# Covering a Helix-and-Loop Surface on a Bacterial Dehydrogenase

The surface covered by the binder is built from helices and the loops between them. It offers prolines and small nonpolar residues, exposed backbone, and charges of both signs. It belongs to a dehydrogenase from Bacterioplanes sanyensis, and the binder is a 64-residue minibinder. Every structure here is modelled and every change in binding is predicted; none of it has been measured, and whether any of these designs really binds is unknown.

Target sequence: MSYVLTSRTQYHVELLQQLQQRLQKASEVVPAATLEALEEIIVALQHQQPHAHELGQDWLSTLATHQPQLVPAIERDLFWFFGGSCLHTLTDEEIESFQQLDEQADEAEQAGQPFDRTAVRKALLSR

Starting binder sequence: GLSPEDWERIFERIREAFAALGVPPSPPPLMAALALALDNPDYDFSDEQKEEIREAAEEYLENQ

Modelled complex:
Amino acid sequence: MSYVLTSRTQYHVELLQQLQQRLQKASEVVPAATLEALEEIIVALQHQQPHAHELGQDWLSTLATHQPQLVPAIERDLFWFFGGSCLHTLTDEEIESFQQLDEQADEAEQAGQPFDRTAVRKALLSR
Amino acid sequence: GLSPEDWERIFERIREAFAALGVPPSPPPLMAALALALDNPDYDFSDEQKEEIREAAEEYLENQ
């Protein structure tokens, strides 16, 4: 059923919504266009629009090029989630950890087991 | 794996980013960008730590 977000997508929508709240509080240094584009990505993901990941990739790439001072404010998960050219921001070690994170999430789903993505992420990325 | 970064490295990345944009690094936008970065959950700084870091960064900028 394509009307229900996967737990993986919902997790990242929540990260994006929290990021949006932080960026809105710093509106004097965050361009309005940056905030508008972020809202479009969140809506696109919530409505499962087929180009949502492309919007996110473009947003992060534009940010890295034109607003690089904001990149340290972006959780690493988002570069992994949108992927494509965004993966260049991650180290090989980070990529391996995110690969393991998603692999464990897939295994839990196939086994019908609950998966605490936040806890597993913390364990894998602090190694 | 990801670990809390040394705030000096975060601050250096921000300064380098402004330099790459061709914008002279001045304290107000630098401190705003630092404050945003410190609120990134990846770093897991306490409110007390964030205040100490902001003070240290301000002192650094005064002594350049």

Three parts of the starting binder meet the target. On helix 1, A17, F18 and L21 lie against the target's H66, P68 and Q69. On helix 2, A32, A33, L36 and A37 face the target's L23, A26, V29, Q69 and P72. In the loop that follows, N40, P41, D42 and Y43 reach the target's R22 and the stretch from P72 to D77, and D42 also forms a salt bridge with R121. Each trial below edits the incumbent, the best design so far.

## Trial 1: L2A + L36F + P41R

When L2A + L36F + P41R is applied, contact with the target is predicted to weaken greatly, and the starting design remains the incumbent. In the binder's first loop, A2 loses L2's packing against the target's R76 and L125. On helix 2, F36 leaves L23 and A26 for V29, V30 and P31. In the later loop, R41 gives up R22 and E75, and its side chain hydrogen-bonds to the backbone of S27 instead. The whole binder shifts, and A17 and L21 lose contacts too. The larger, aromatic F36 may not fit where a leucine did, but the three edits cannot be separated.

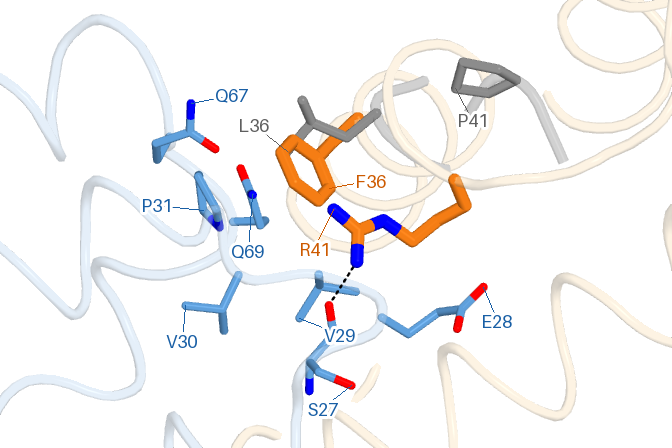
L36F and P41R near the target's S27, V29, V30 and P31, with the old binder laid onto the new pose: old side chains gray, new ones orange, target residues blue. Each close-up shows one of several predicted models, with close polar atoms joined by dashes; the description keeps to bonds found in a majority of the models.

## Trial 2: A17L + A33S

A17L + A33S yields a binder that, compared to the incumbent, is predicted to grip the target far less firmly, so the starting design stays in place. A17, on helix 1, rests on the target's P68 and Q69; A33, on helix 2, rests on Q69. With both changed, the model no longer settles on a placement, so there are no new contacts to read. Leucine is much bulkier than alanine and may crowd this spot, though A33S shares the result.

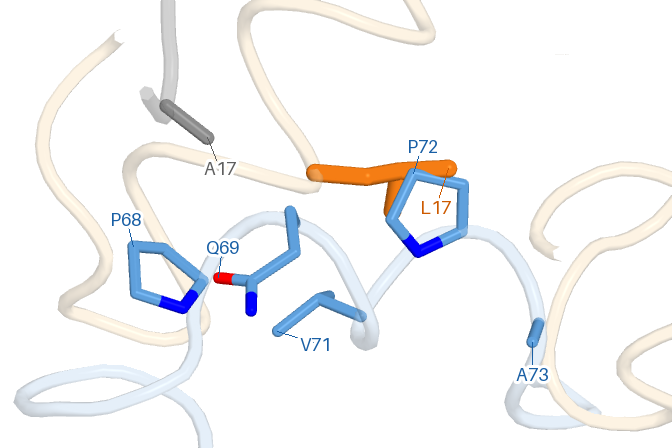
A17L beside the target's P68, Q69 and P72, with the variant laid onto the earlier design's pose.

## Trial 3: A17G + F18Y + P29E

A17G + F18Y + P29E is predicted to be favorable for binding, and all three edits are carried forward in a new incumbent. On helix 1, G17 keeps only a trace of A17's contact with P68 and Q69, while Y18 holds F18's place on Q69. At the start of helix 2, E29 gains packing on the target's V29, where P29 touched nothing steadily. Nearby, the binder's A32 trades V29 for E28, L36 adds A73, and Y43 adds packing on P72. L2 loses R76 and L125, so those contacts seem dispensable. Tyrosine keeps the aromatic ring of phenylalanine, which may be why Q69 stays covered; which edit brings the gain is unknown.

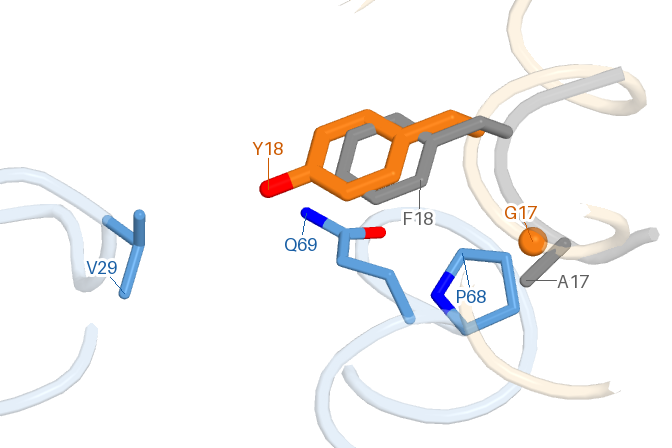
A17G and F18Y beside the target's P68 and Q69.

## Trial 4: Y18K + L21E + A37K

When Y18K + L21E + A37K is applied, contact with the target is expected to weaken greatly, and the incumbent stands. On helix 1, K18 only grazes Q69, which Y18 covered, and E21 drops L21's packing on H66 and P68. On helix 2, K37 still packs on P72, as A37 did. The binder's A32 regains V29 and D42 adds packing on R76, but L36 loses A73 and P41 loses R22. All three edits place a charge where an uncharged side chain met the target, a plausible shared cost.

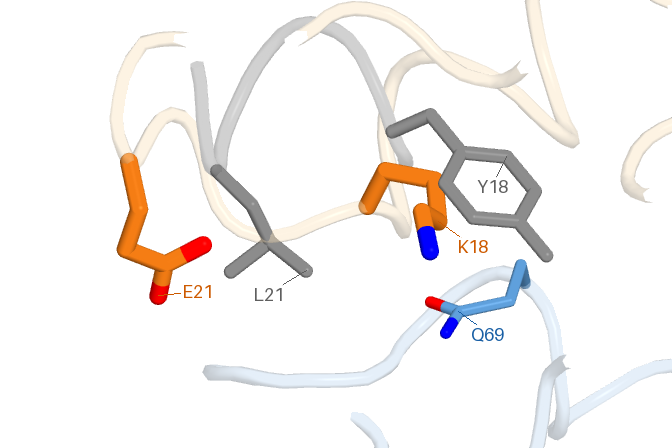
Y18K and L21E near the target's Q69, with the old binder laid onto the new pose.

## Trial 5: R13A + D39E

R13A + D39E yields a binder that, compared to the incumbent, is predicted to grip the target about as firmly; the incumbent is kept. R13, on helix 1, packs on the target's P72 but sits near the like-charged R76. A13 merely grazes P72 and removes that repulsion, so a loss and a relief may roughly cancel. At the end of helix 2, E39 touches R22 as lightly as D39 did. Elsewhere, the binder's E29 loses its packing on V29.

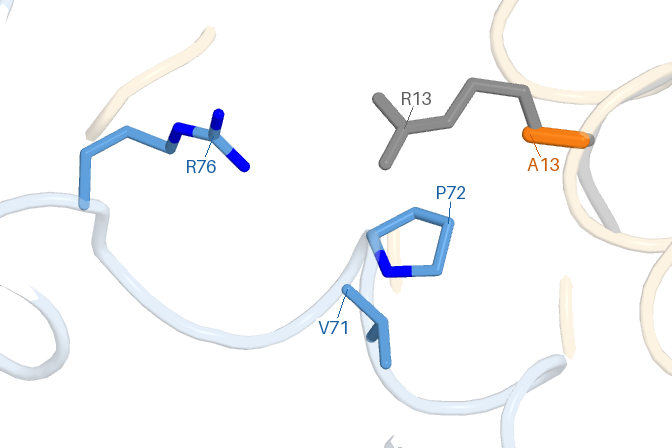
R13A beside the target's P72 and R76.

## Trial 6: I10Y + A33L + N40E

I10Y + A33L + N40E is predicted to be strongly unfavorable for binding, and the incumbent is unchanged. I10 on helix 1 and A33 on helix 2 make only light contact, with the target's P72 and V29 respectively. N40, in the loop, does far more: its side chain hydrogen-bonds to the backbone of P72 and I74 and packs on A73 and E75. With the three edits together, the model finds no settled placement. E40 would bring a negative charge towards the target's E75, a likely but unproven part of the trouble.

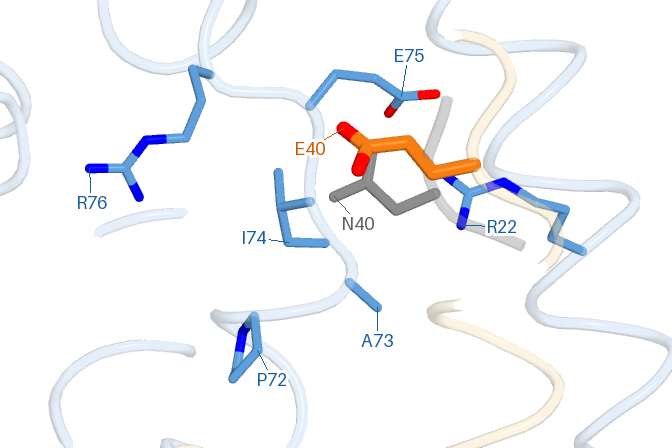
N40E near the target's P72, A73, I74 and E75.

## Trial 7: A20S + L21Q

When A20S + L21Q is applied, contact with the target is predicted to strengthen, and both edits pass into a new incumbent. Both sit on helix 1. Q21 keeps L21's packing on H66 and P68, and its side chain adds a hydrogen bond to the backbone of the target's T65. S20 brushes P68, where A20 had no steady contact. On helix 2, A32 also packs on V29 again. Glutamine's uncharged polar group probably suits a site with both packing and exposed backbone, though A20S may contribute.

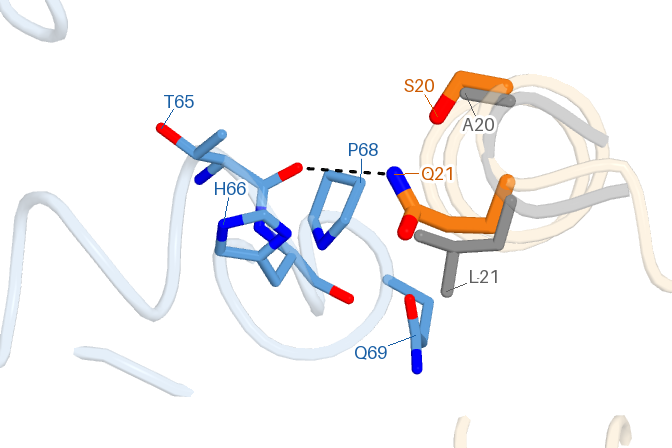
A20S and L21Q beside the target's T65, H66 and P68.

## Trial 8: S20R + A37Y + D42Y

S20R + A37Y + D42Y yields a binder that, compared to the incumbent, is modelled as gripping the target less firmly, so the incumbent holds. R20 packs on P68 more fully than S20, and Y37 stays on P72 as A37 did. In the loop, D42 pairs with R121 in a salt bridge, and its side chain hydrogen-bonds to the backbone of R76. Y42 gives up both for packing on E75, R76, R121 and L125 and a hydrogen bond to E94. On helix 1, Q21 swaps T65, H66 and P68 for hydrogen bonds to Q67 and Q69. The uncharged tyrosine cannot replace the salt bridge, which may outweigh its wider contact.

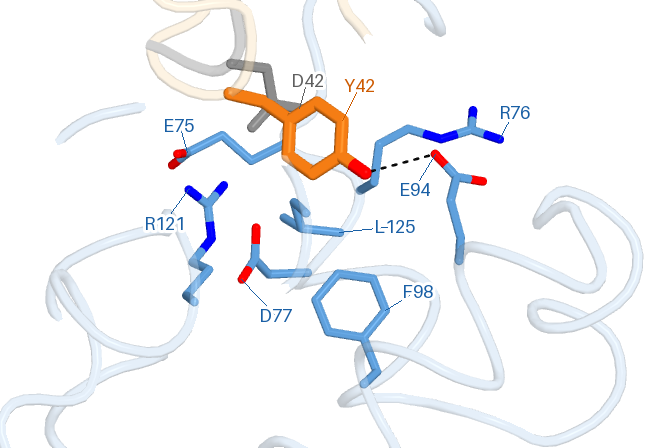
D42Y near the target's E75, R76, E94 and R121.

## Trial 9: Y18Q + A32N

Y18Q + A32N is predicted to be strongly unfavorable for binding, and the incumbent stays. On helix 1, Q18 still packs on the target's Q69, as Y18 did. On helix 2, N32 keeps A32's packing on V29 and exchanges its packing on E28 for a hydrogen bond to the same residue. These contacts do not explain so large a loss.

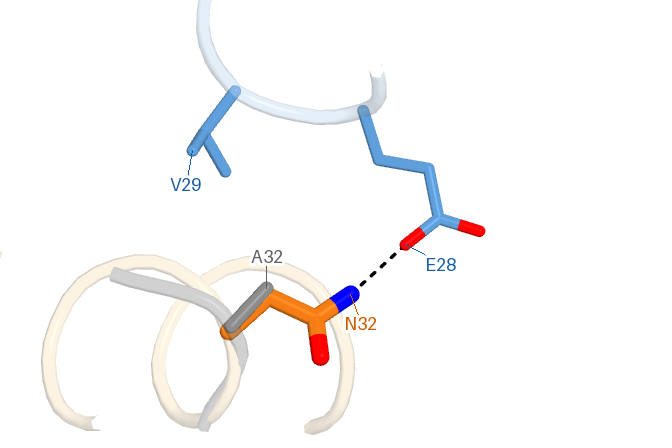
A32N beside the target's E28 and V29.

## Trial 10: Y18W + Q21M + D42I

When Y18W + Q21M + D42I is applied, contact with the target is predicted to weaken greatly; the incumbent remains. W18 keeps its place on Q69. M21 holds on to P68 but loses Q21's packing on H66 and its hydrogen bond to the backbone of T65. In the loop, I42 still packs on E75 but loses D42's hydrogen bond to the backbone of R76 and its salt bridge with R121. The neighboring Y43 loses its hydrogen bond to the backbone of P72. Nonpolar M21 and I42 cannot replace those polar contacts, a probable part of the cost.

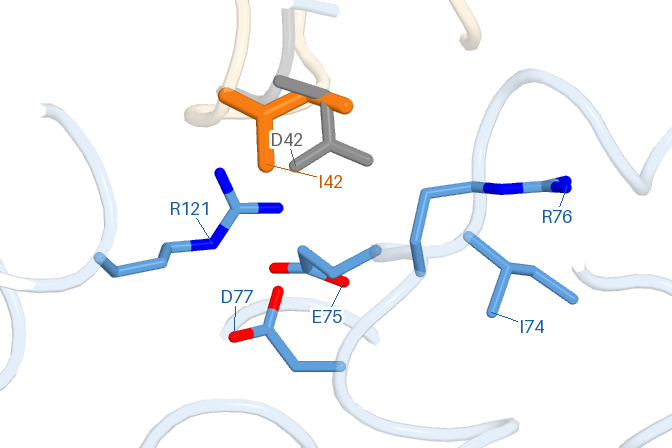
D42I near the target's E75, R76 and R121.

## Trial 11: A33Y + A37E

A33Y + A37E yields a binder that, compared to the incumbent, is expected to grip the target far less firmly, and the incumbent is retained. Both edits are on helix 2. Where A33 barely reaches V29, Y33 packs on V29, Q69 and L70 and hydrogen-bonds to Q69 and to the backbone of V29. E37 stays on P72. Over on helix 1, however, Q21 loses T65, H66 and P68 altogether. The much larger tyrosine may win its contacts at Q21's expense.

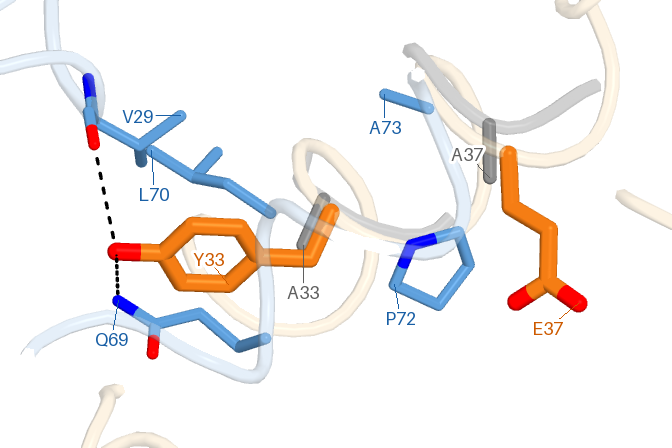
A33Y and A37E beside the target's V29, Q69, L70 and P72.

## Trial 12: R13E + L36I + K50M

R13E + L36I + K50M is predicted to be unfavorable for binding, so the incumbent continues. On helix 1, E13 packs on P72 as R13 did, without the like charge near R76. On helix 2, I36 keeps A26 and A73 but loses L36's contacts with R22 and L23. Position 50, on helix 3, touches nothing steadily before or after. D39 gains packing on R22 while P41 loses it. Isoleucine is as nonpolar as leucine but differently shaped, which may explain the narrower contact.

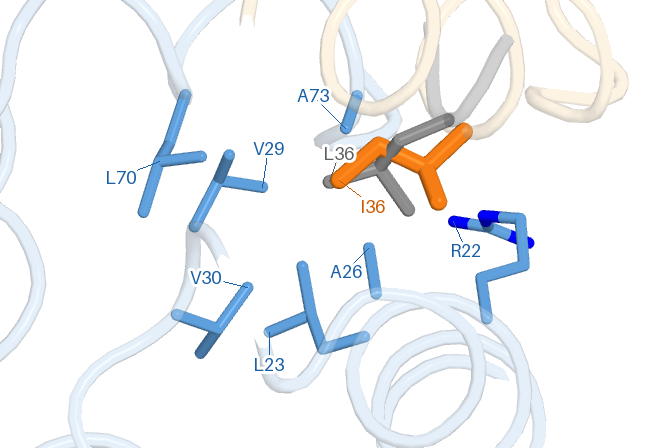
L36I near the target's R22, L23, A26 and A73.

## Trial 13: Q21Y + L36H

When Q21Y + L36H is applied, contact with the target is predicted to weaken greatly, and the incumbent stands. Q21 supplies the T65 hydrogen bond and the packing on H66 and P68; L36 packs on R22, L23, A26 and A73. With both replaced, the modelled placement is no longer settled. Histidine is more polar than leucine and probably suits this largely nonpolar patch less well, but Q21Y could matter as much.

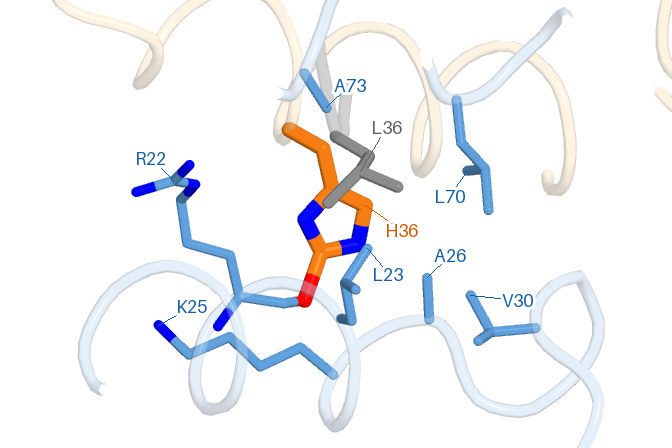
L36H near the target's L23, A26 and A73.

## Trial 14: Q21A + L36E

Q21A + L36E yields a binder that, compared to the incumbent, is predicted to grip the target far less firmly; the incumbent is kept. The same two positions change, and again the model commits to no placement. A21 is too short to replace Q21's polar reach, and E36 sets a charge against the target's L23, A26 and A73. Either could plausibly do harm, and the trial cannot say which does.

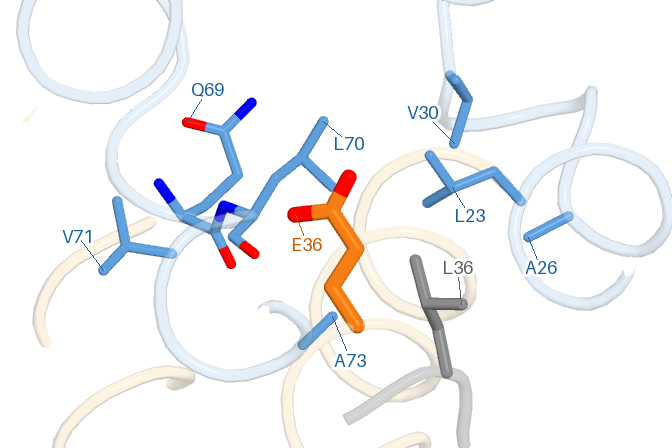
L36E near the target's L23, A26 and A73, with the variant laid onto the earlier design's pose.

## Trial 15: I10L + Q21E + E29I

I10L + Q21E + E29I is predicted to be unfavorable for binding, and the incumbent is unchanged. On helix 1, L10 packs on P72, which I10 only grazed, and E21 keeps H66 and P68 but loses the hydrogen bond to the backbone of T65. On helix 2, I29 packs on E28 as well as V29, while A32 loses V29. Glutamate is close to glutamine in size but charged, so charge may be what spoils position 21.

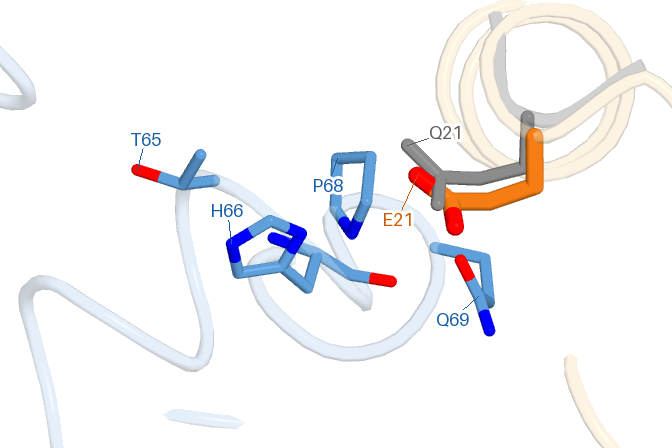
Q21E beside the target's T65, H66 and P68.

## Trial 16: A32Y + D39P + Y43R

When A32Y + D39P + Y43R is applied, contact with the target is predicted to weaken greatly, and the incumbent remains. A32 packs on the target's E28 and V29, D39 barely meets R22, and Y43 packs on P72 while its side chain hydrogen-bonds to that residue's backbone. After the edits, no placement is modelled with confidence. Y32 is far larger than alanine, and R43 puts a charge in place of an aromatic ring; either may contribute.

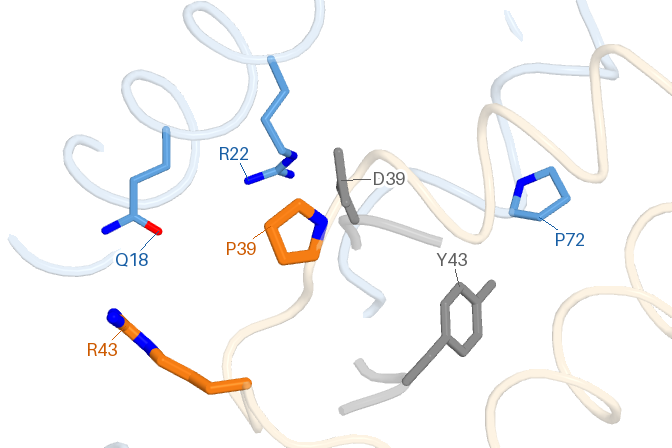
D39P and Y43R near the target's R22 and P72.

## Trial 17: A37I + P41D

A37I + P41D yields a binder that, compared to the incumbent, is predicted to grip the target far less firmly, so the incumbent holds. On helix 2, I37 still packs on P72. In the loop, D41 loses all of P41's packing on R22 and E75, though D39 picks up R22. Q21 also loses T65 and H66. R41 gave up the same two residues in the first trial, so a compact, nonpolar side chain may suit position 41 better than a charged one.

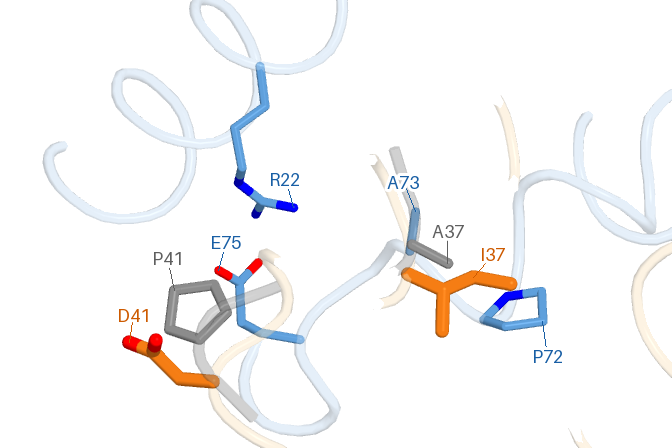
A37I and P41D near the target's R22, P72 and E75.

## Trial 18: I14S + N40M + Y43F

I14S + N40M + Y43F is predicted to be strongly unfavorable for binding, and the incumbent is not replaced. On helix 1, S14 keeps a light touch on P72 but loses Q69. In the loop, M40 packs on R22, A73 and E75 but loses N40's hydrogen bonds to the backbone of P72 and I74. F43 loses both the packing on P72 and the hydrogen bond to its backbone. The binder shifts, and L36 trades R22 and L23 for L70. Methionine and phenylalanine lack the polar groups they replace, which probably matters here.

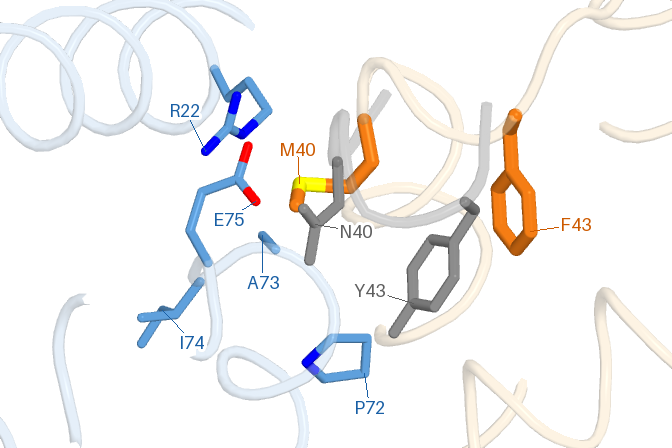
N40M and Y43F near the target's P72, A73, I74 and E75.

## The best design

The incumbent from A20S + L21Q is the overall best. It differs from the start by A17G, F18Y, A20S, L21Q and P29E, and is predicted to bind better than the start, with a confidently modelled interface.

Final binder sequence: GLSPEDWERIFERIREGYASQGVPPSPPELMAALALALDNPDYDFSDEQKEEIREAAEEYLENQ

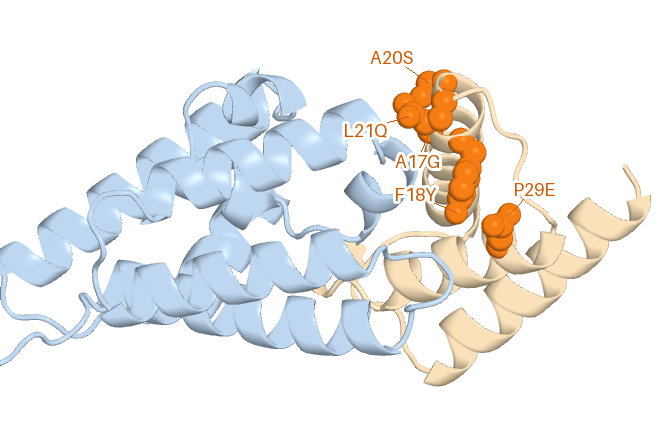
The whole final complex, target pale blue and binder pale orange, with the side chains that differ from the start as orange spheres.

## What this target wants from a binder

The predictions favor a binder that combines close nonpolar packing with a few well-placed polar side chains. Because edits came in groups, each preference below is provisional.

On helix 1, position 21 meets T65, H66 and P68, and glutamine is the best choice seen; glutamate, methionine, tyrosine and alanine all appear in losing trials. Position 18 covers Q69, and tyrosine is favored, although tryptophan and glutamine keep that contact in designs that fail for reasons left open. Glycine is accepted at 17, where leucine is not. Position 13 looks tolerant: alanine there, alongside D39E, costs nothing noticeable.

On helix 2, position 36 calls for leucine against R22, L23, A26 and A73; phenylalanine, isoleucine, histidine and glutamate all accompany losses. Positions 32, 33 and 37 are best left as alanine, since every larger side chain tried there sits in a losing design, even when it gains contacts.

In the loop, the predictions favor keeping N40 for the backbone of P72 and I74, P41 for R22 and E75, D42 for R121 and the backbone of R76, and Y43 for P72.

What to avoid is charge at 18, 21 or 36, bulk on the alanine face of helix 2, and nonpolar replacements for the loop's hydrogen-bonding side chains. Above all, new contacts are no guarantee: several edits gain them while the design as a whole is predicted to bind less well.